Substitutions in a nanobody against a glutaredoxin domain-containing protein

The target is a glutaredoxin domain-containing protein from Streptosporangiaceae.

Target sequence, possibly one domain of the protein: MSAISSVLSTTAISFLAAYTLWLVLTNLPRRGYASSFKDADHGGVVLYWRPGCRFCMRLRLRLRFTRLSYHEINIWKDQEAARFVRSVADGNETVPTVTVAGRAMVNPSLQQLIDAVKVSAPQLLPAEDGRKKPSQP

Starting nanobody binder, numbered sequentially like the target: QVQLQESGGGLVQAGGSLRLSCAGSGRISDFFQVAWFRQAPGKEREFVSSIYLKADITVYRDSVKGRFTIARDNAANAVYLQMNSLKPEDTAVYYCAAFRLGSPPDYWGQGTQVTVSS

Predicted starting complex, target first:
Amino acid sequence: MSAISSVLSTTAISFLAAYTLWLVLTNLPRRGYASSFKDADHGGVVLYWRPGCRFCMRLRLRLRFTRLSYHEINIWKDQEAARFVRSVADGNETVPTVTVAGRAMVNPSLQQLIDAVKVSAPQLLPAEDGRKKPSQP
Amino acid sequence: QVQLQESGGGLVQAGGSLRLSCAGSGRISDFFQVAWFRQAPGKEREFVSSIYLKADITVYRDSVKGRFTIARDNAANAVYLQMNSLKPEDTAVYYCAAFRLGSPPDYWGQGTQVTVSS
């Protein structure tokens, strides 16, 4: 086995792995819908975020691994959303901020968010095995 | 301790209107948020509308936008839900809830029945 043959096999495996990862990432269902404050469904889950917020990015990533549909509002692009966040955070634009059926939470964990959905908007949860939805209320 | 009481429910023909009232034993304006929820028979309780009292911001679930209006009256110490263009699917027990920012307990009323006939 020549060194050239080993390098070519390693390169081919790397391209296959990258292509497989690309297919997986492009086929992940969308969970966050970019919205304005006015257009968001405030009966569901609304995430207020801004560019450069690492806690926001971690929460958004973790939400992609749930089947929870939610609205995302970039507070730098929506003055009414920014005003809302300031009213929640005592004058600060603290993000991430999440509302679940209108109930505001500042910097919630994913578990806190899911628990709130179970109580206030259970129709948004998938079935326990991830393939079925709860009954529509 | 604040106790909430809903009123204004009843039977109405489709296309009609009702105005629900949520009154409290304490100052409602001291809460961060007052919200209306509803629960139809055999269904989960669902959000209808909310008013955020510090910012005077109102929000609605999609299915009631343009038909329902939430408002407060500080002089009457009450929050109202004006429900117009009522549909049979709006039939439910309507609950008023009040929330403080970041702290339990939450306060809930006993509910008022709204029935919309065809």
């Amino acid at each position: 086995m020549s060194a050239i043959s080993s390098v070519l096999s390693t390169t081919a495996i790397s391209f296959l792995a990258a292509y497989t990862l690309w297919l997986v990432l492009t086929n992940l269902p969308r969970r966050g819908y970019a919205s304005s404050f006015k257009d968001a469904d405030h009966g569901g889950v609304v995430l207020y975020w801004r560019p450069g917020c690492r806690f926001c990015m971690r929460l958004r990533l973790r939400l992609r691994f749930t089947r929870l549909s939610y609205h995302e509002i970039n507070i730098w692009k929506d003055q009414e959303a920014a005003r809302f966040v300031r009213s929640v955070a005592d004058g600060n634009e603290t993000v991430p901020t999440v509302t679940v059926a209108g109930r505001a939470m500042v910097n919630p964990s994913l578990q806190q968010l899911i628990d709130a959905v179970k109580v206030s908007a259970p129709q948004l949860l998938p079935a326990e095995d991830g393939r079925k939805k709860p009954s529509q209320p | 301790q604040v106790q909430l009481q809903e009123s204004g429910g009843g039977l109405v023909q489709a296309g009609g209107s009702l105005r629900l009232s949520c009154a409290g034993s304490g100052r409602i304006s001291d809460f961060f948020q007052v919200a209306w929820f509803r629960q139809a028979p055999g269904k989960e309780r669902e959000f209808v509308s909310s008013i955020y009292l510090k910012a005077d911001i109102t929000v609605y679930r999609d299915s009631v936008k343009g038909r329902f209006t939430i408002a407060r009256d500080n002089a009457a110490n009450a929050v109202y839900l004006q429900m117009n263009s009522l549909k049979p699917e709006d039939t439910a027990v309507y609950y008023c809830a009040a929330f403080r920012l970041g702290s339990p307990p939450d306060y809930w009323g006993q509910g008022t029945q709204v029935t919309v006939s065809s």

All structures and binding effects described here are predicted by computer, not measured.

Trial 1 makes two substitutions in the binder, Y52T in CDR2 and L101N in CDR3. Y52 packs against the target's F84 and G102 and hydrogen-bonds to the backbone of that glycine, while L101 only grazes the target's V88. Computed binding goes down sharply, and the variant cannot be placed reliably on the target. Losing the aromatic ring is a plausible cause, though the two substitutions cannot be separated.

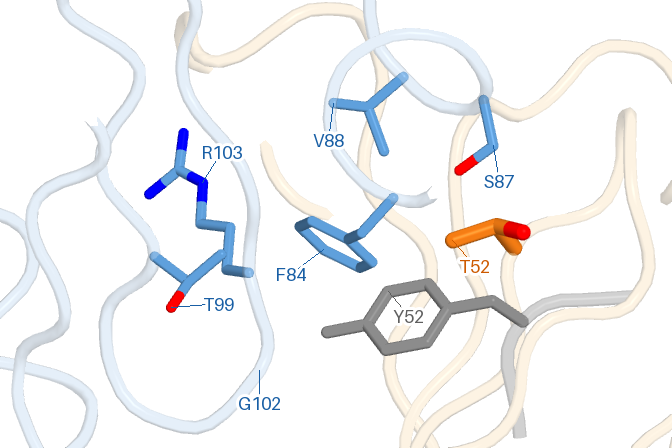
Y52T near the target's F84, V88 and G102, with the old side chain gray, the new one orange and target residues blue. These views use one predicted model apiece and draw its polar contacts as dashes; the text counts only contacts that most of the models share.

Trial 2 tries V59L in CDR2, where the valine rests against the target's F37 and H42. Computed binding goes up, and this variant becomes the working design. Leucine keeps both contacts and also reaches the target's F84 and G102. The binder's Y52 adds packing on the target's V88 and a hydrogen bond to its A104 backbone. The longer nonpolar side chain probably fills spare room and helps seat the tyrosine.

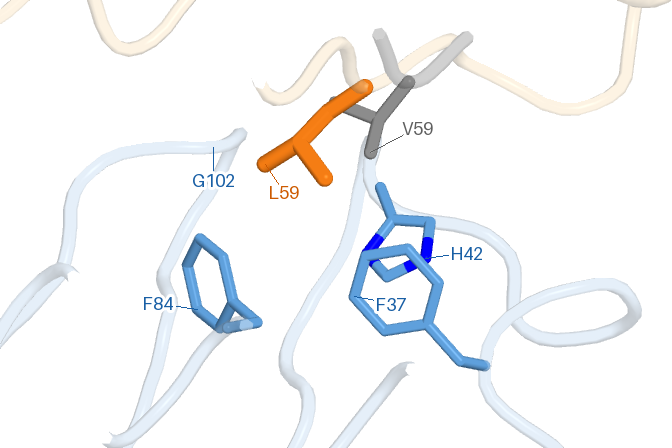
V59L with the target's F37, H42, F84 and G102.

Trial 3 pairs Y52W with G102N in the binder's CDR3. Y52 now packs on the target's F84 and V88 and hydrogen-bonds to the backbone at G102 and A104, whereas the binder's own G102 has no lasting contact. The result is a large drop in computed binding. Tryptophan packs on the target's F84, V88 and A104 but makes neither hydrogen bond, and the asparagine merely brushes the target's V106. In this setting, the extra ring surface apparently fails to repay the lost bonds.

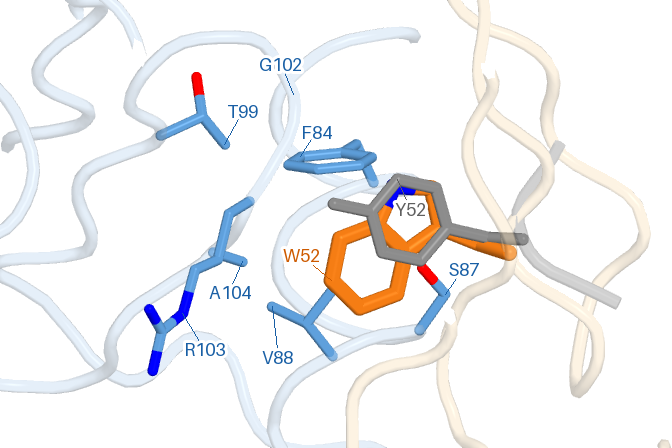
Y52W among the target's F84, V88, G102 and A104.

Trial 4 combines Y52W with F99R in CDR3, replacing the same tyrosine and a phenylalanine that lies against the target's R103. Computed binding goes down. W52 again lacks the hydrogen bonds, and the binder's L59 loses touch with the target's G102, hinting that the two side chains crowd each other. R99 still packs on the target's R103 but brings two positive charges together, and its share of the outcome is unclear.

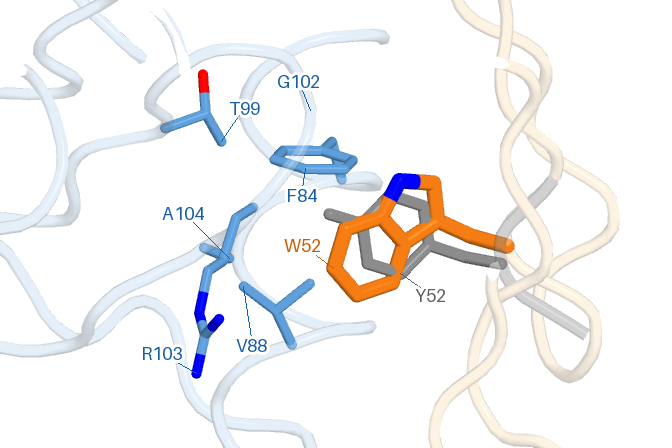
Y52W with the target's F84, V88, G102 and A104.

Trial 5 introduces S50D in CDR2 and D106S in CDR3. S50 scarcely touches the target's G102, and D106 forms a salt bridge with the target's R103. Computed binding stays about level, and the working design is kept. D50 remains a marginal contact, while S106 makes no steady one. The salt bridge may therefore contribute little, unless the other substitution offsets its loss.

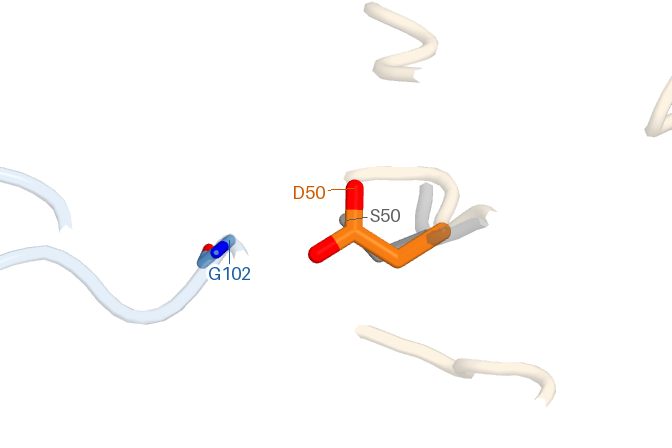
S50D beside the target's G102.

Trial 6 makes D56G and L59V, both in CDR2. D56 has no steady partner, while L59 touches the target's F37, H42, F84 and G102. Here computed binding goes down. Valine reaches only F37 and H42, Y52 gives up the contacts it gained in trial 2, and the binder's F47 comes away from the target's G102. Undoing the leucine's packing is the likely cause, although G56, which has no steady partner either, could also loosen the loop.

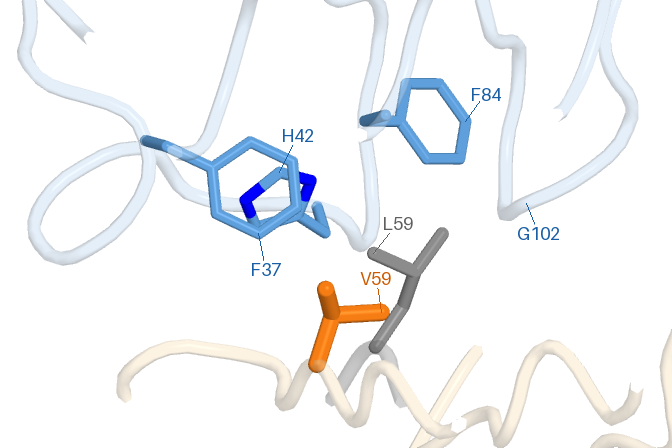
L59V with the target's F37, H42, F84 and G102.

Trial 7 tests Y52W alone, replacing the tyrosine that packs on the target's F84 and V88 and bonds to its backbone at G102 and A104. Down goes computed binding. Tryptophan again packs on the target's F84, V88 and A104 without either hydrogen bond. This substitution is thus enough to cause a loss, and with leucine at binder position 59 the smaller, hydroxyl-bearing ring seems the better fit.

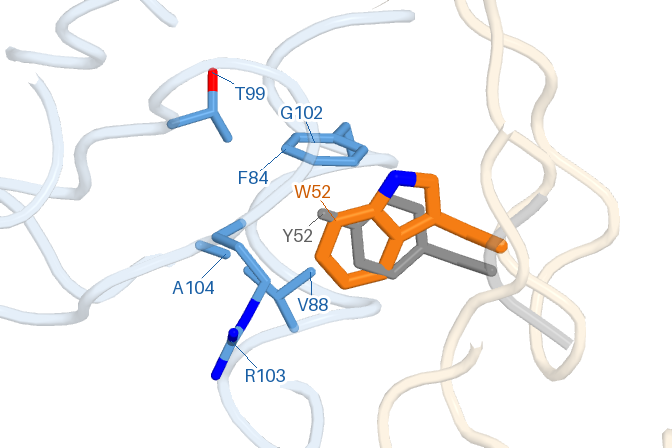
Y52W alongside the target's F84, V88, G102 and A104.

Trial 8 is L59H, at the leucine that contacts the target's F37, H42, F84 and G102. Computed binding goes down steeply, and no dependable bound arrangement emerges. There are no new contacts to interpret, but a rigid, polar ring is probably a poor match for a spot lined by two phenylalanines.

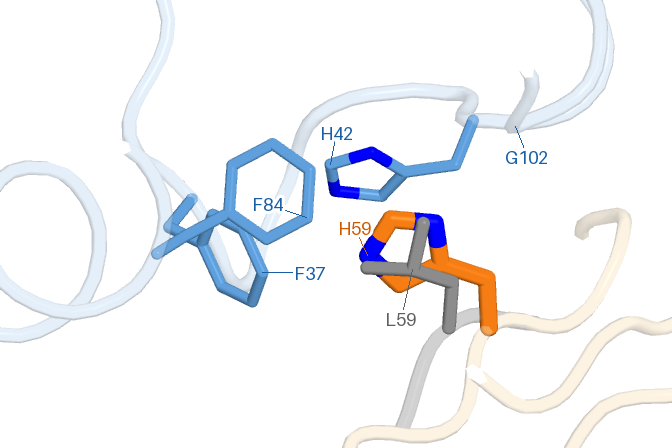
L59H near the target's F37, H42, F84 and G102.

Trial 9 brings together I57V in CDR2 and S103E in CDR3. I57 packs against the target's F37, R83 and F84, and S103 just grazes the target's R103. The pair sends computed binding down. Valine retains only F84, and the binder's A55 loses its backbone hydrogen bond to the target's R83. E103 finds no steady partner, despite a charge that could attract arginine. The lost reach of isoleucine is the likelier explanation, though it is not tested alone.

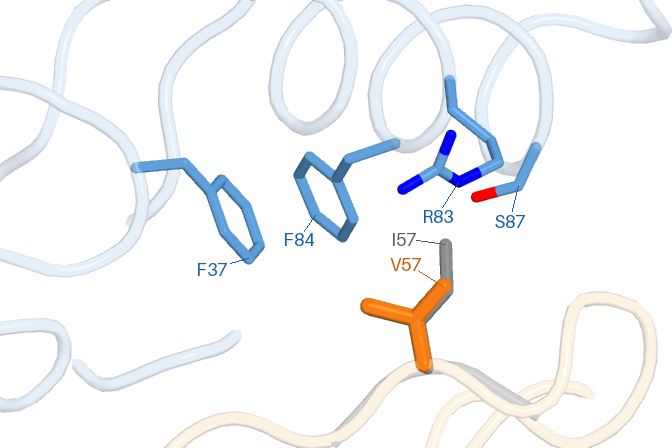
I57V with the target's F37, R83 and F84.

Trial 10 joins F99R and G102N in the binder's CDR3. F99 lies on the target's R103, and the glycine has no lasting contact. Computed binding goes up, so both substitutions enter the working design. N102 packs on the target's A104 and hydrogen-bonds to its backbone. R99 keeps the packing on the target's R103, perhaps because flat guanidinium groups can stack despite their like charges. The new hydrogen bond is a plausible source of the gain, but neither substitution can take sole credit. Each appeared earlier only alongside W52, which may have obscured a benefit.

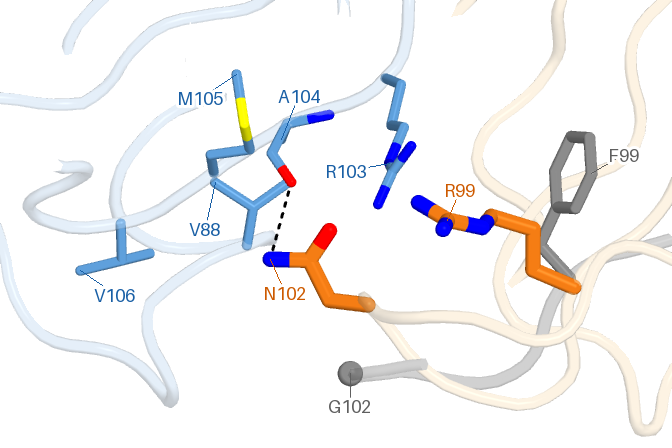
F99R and G102N with the target's V88, R103, A104 and V106.

Trial 11 applies Y52W to this new working design, where the tyrosine still packs on the target's F84 and V88 and makes its two hydrogen bonds. Computed binding goes down by a wide margin. W52 packs on the target's F84, V88 and A104 without those bonds, and L59 again loses the target's G102. The binder's N102 gains a hydrogen bond to the target's V88 backbone, but this evidently does not make up for what looks like crowding between tryptophan and leucine.

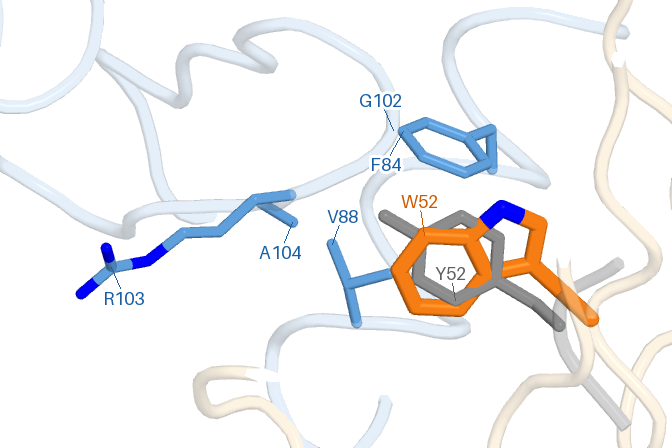
Y52W near the target's F84, V88, G102 and A104.

Trial 12 makes Y52N and R99S, replacing the tyrosine on the target's F84 and V88 and the arginine on its R103. With these, computed binding goes down. N52 trades all of the tyrosine's contacts for a hydrogen bond to the target's S87, S99 has no steady contact, and the binder's Q33 loses its bond to the target's G102 backbone. Both small polar residues probably leave too much surface uncovered.

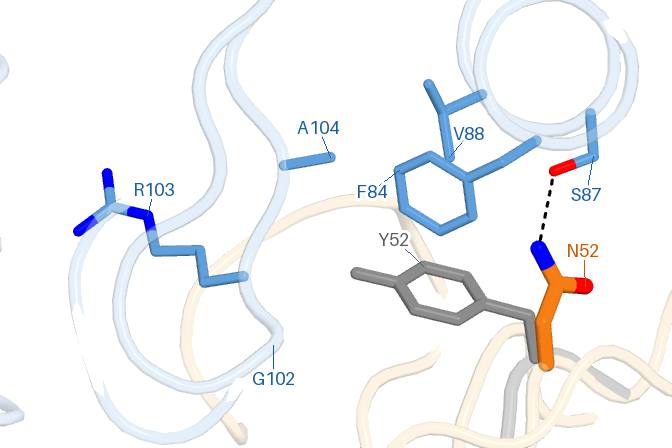
Y52N with the target's F84, S87, V88 and G102.

Trial 13 combines Y52W and L59V. The outgoing tyrosine and leucine both contact the target's F84 and G102, with Y52 also reaching V88 and A104, and L59 reaching F37 and H42. Computed binding goes up, and the pair is carried into the working design. Valine withdraws to F37 and H42, and tryptophan now packs on the target's F84, V88 and G102 instead of lying toward A104. The binder's N102 bonds to the target's V88 backbone. This variant differs from that of trial 11 only at position 59, so the smaller residue there turns a large predicted loss into a gain. The two positions appear to share a limited space, which suits either tyrosine with leucine or tryptophan with valine.

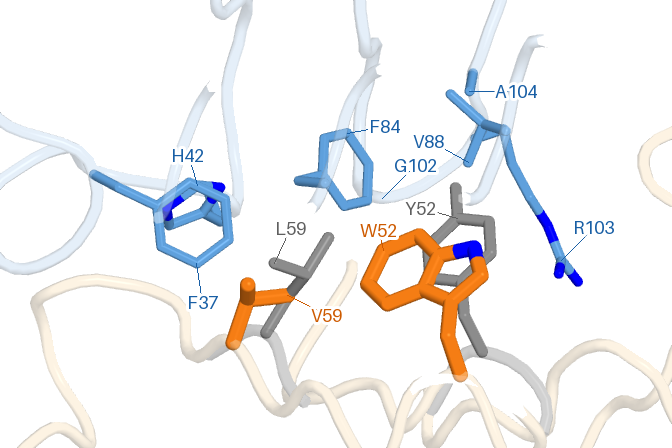
Y52W and L59V with the target's F37, H42, F84, V88 and G102.

Trial 14 tries Q33Y in CDR1 with A55G in CDR2. Q33 hydrogen-bonds to the target's G102 backbone and to R103, on which it also packs, while A55 bonds through its backbone to the target's R83. Computed binding goes a long way down. G55 preserves its bond, but Y33 hardly touches either of the glutamine's partners. W52 loses the target's G102, and the binder's Y60 and K65 lose hydrogen bonds to the target's H42 and D39, although its R45 gains one to the target's Q136. The bulky tyrosine probably disturbs the fit, with any effect of the glycine unresolved.

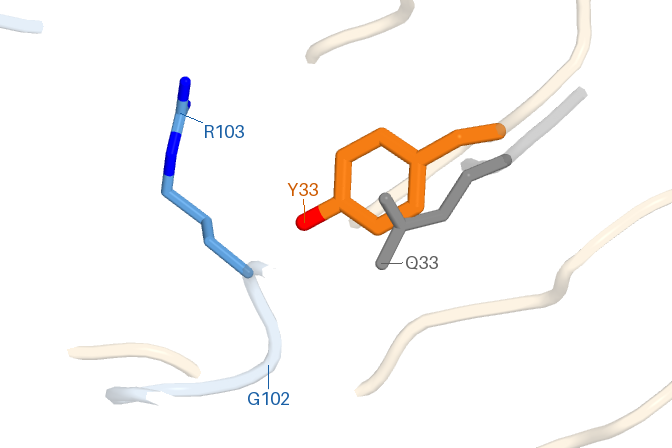
Q33Y beside the target's G102 and R103.

Trial 15 is V59N, at the valine that packs on the target's F37 and H42. A large fall in computed binding follows. Asparagine keeps H42 but loses F37. Since it is close to valine in size, its polarity is the likely problem, in keeping with the result for histidine.

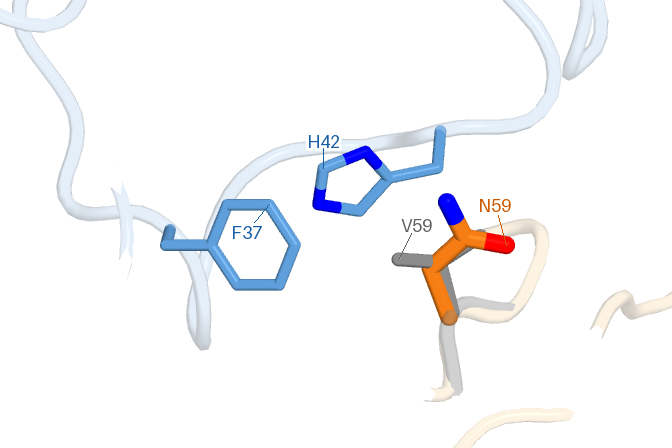
V59N with the target's F37 and H42.

Trial 16 makes F32M in CDR1 and A97R at the base of CDR3. F32 packs on the target's V88, and A97 lightly touches the target's R103. Computed binding goes down heavily, leaving the variant without a trustworthy position on the target. Either losing the ring or forcing a long, charged side chain into an alanine's space could be responsible.

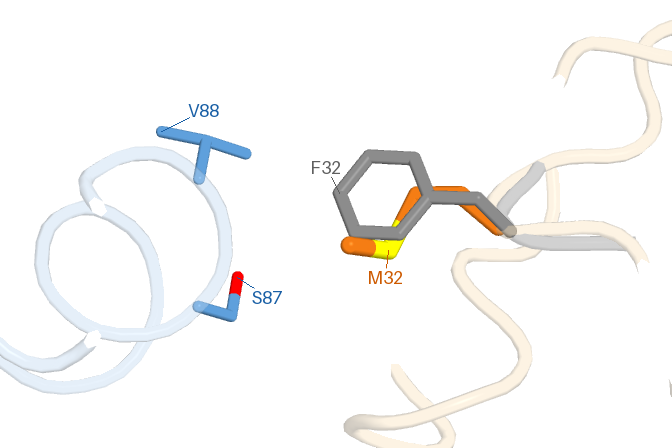
F32M, overlaid on the working design's pose, with the target's S87 and V88.

Trial 17 pairs A35K, at the end of CDR1, with D56L in CDR2. A35 makes only glancing contact with the target's R103, as does D56 with its R83. This time computed binding goes far down. K35 just brushes the target's A101 and G102, L56 has no steady partner, and the binder's R99 stops packing on the target's R103. A lysine may be too large and too positive so near these arginines, but the leucine's part is unknown.

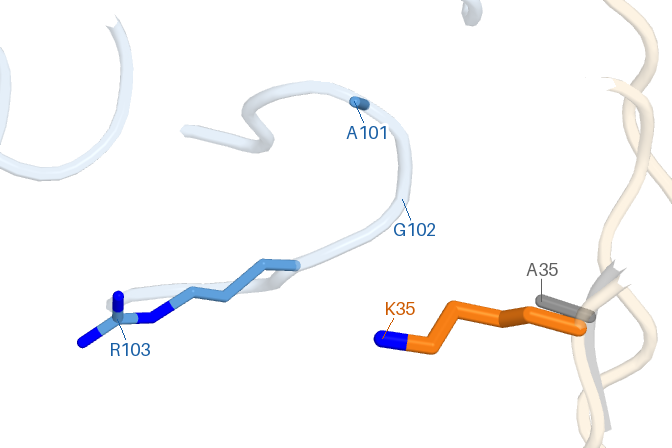
A35K near the target's A101, G102 and R103.

The best design overall is the one from trial 13. It differs from the start by Y52W, F99R and G102N, with position 59 back at valine. Its computed binding is far above that of the starting design, and its interface is predicted with confidence.

Final sequence: QVQLQESGGGLVQAGGSLRLSCAGSGRISDFFQVAWFRQAPGKEREFVSSIWLKADITVYRDSVKGRFTIARDNAANAVYLQMNSLKPEDTAVYYCAARRLNSPPDYWGQGTQVTVSS

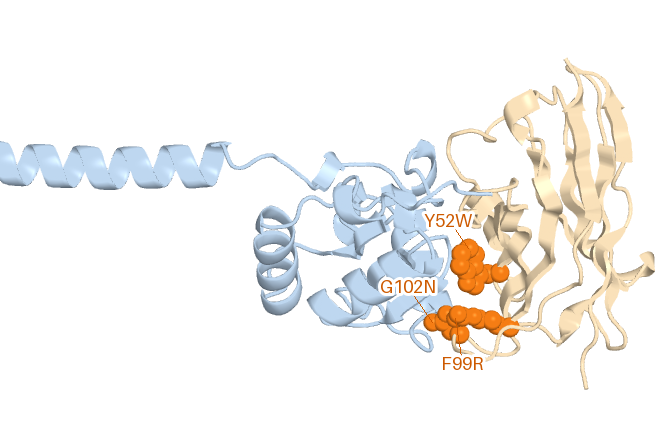
The whole final complex, with the target pale blue, the binder pale orange and side chains that differ from the start as orange spheres.

Against this target, the predictions favor nonpolar cover over the patch formed by F37, F84, V88 and G102. The binder supplies it with an aromatic residue at 52, isoleucine at 57 and an aliphatic residue at 59, flanked by F32 and F47. Positions 52 and 59 are best chosen together. Tyrosine does well with leucine, and tryptophan with valine does best alongside R99 and N102, whereas tryptophan with leucine lowers computed binding in every setting tried.

Around that patch, the predictions favor hydrogen bonds to the target's exposed backbone, made by the binder's Q33 to G102, N102 to V88, and Y60 and K65 to the stretch from K38 to H42. The target's R103 is met by the binder's Q33 and by a long or flat side chain at 99, while its salt bridge with the binder's D106 appears less important. The predictions argue most directly against polar residues at binder position 59. On the weaker evidence of paired substitutions, they also discourage small polar residues at 52, a shorter side chain at 57, a bulky ring at 33 and long, positively charged side chains at 35 or 97.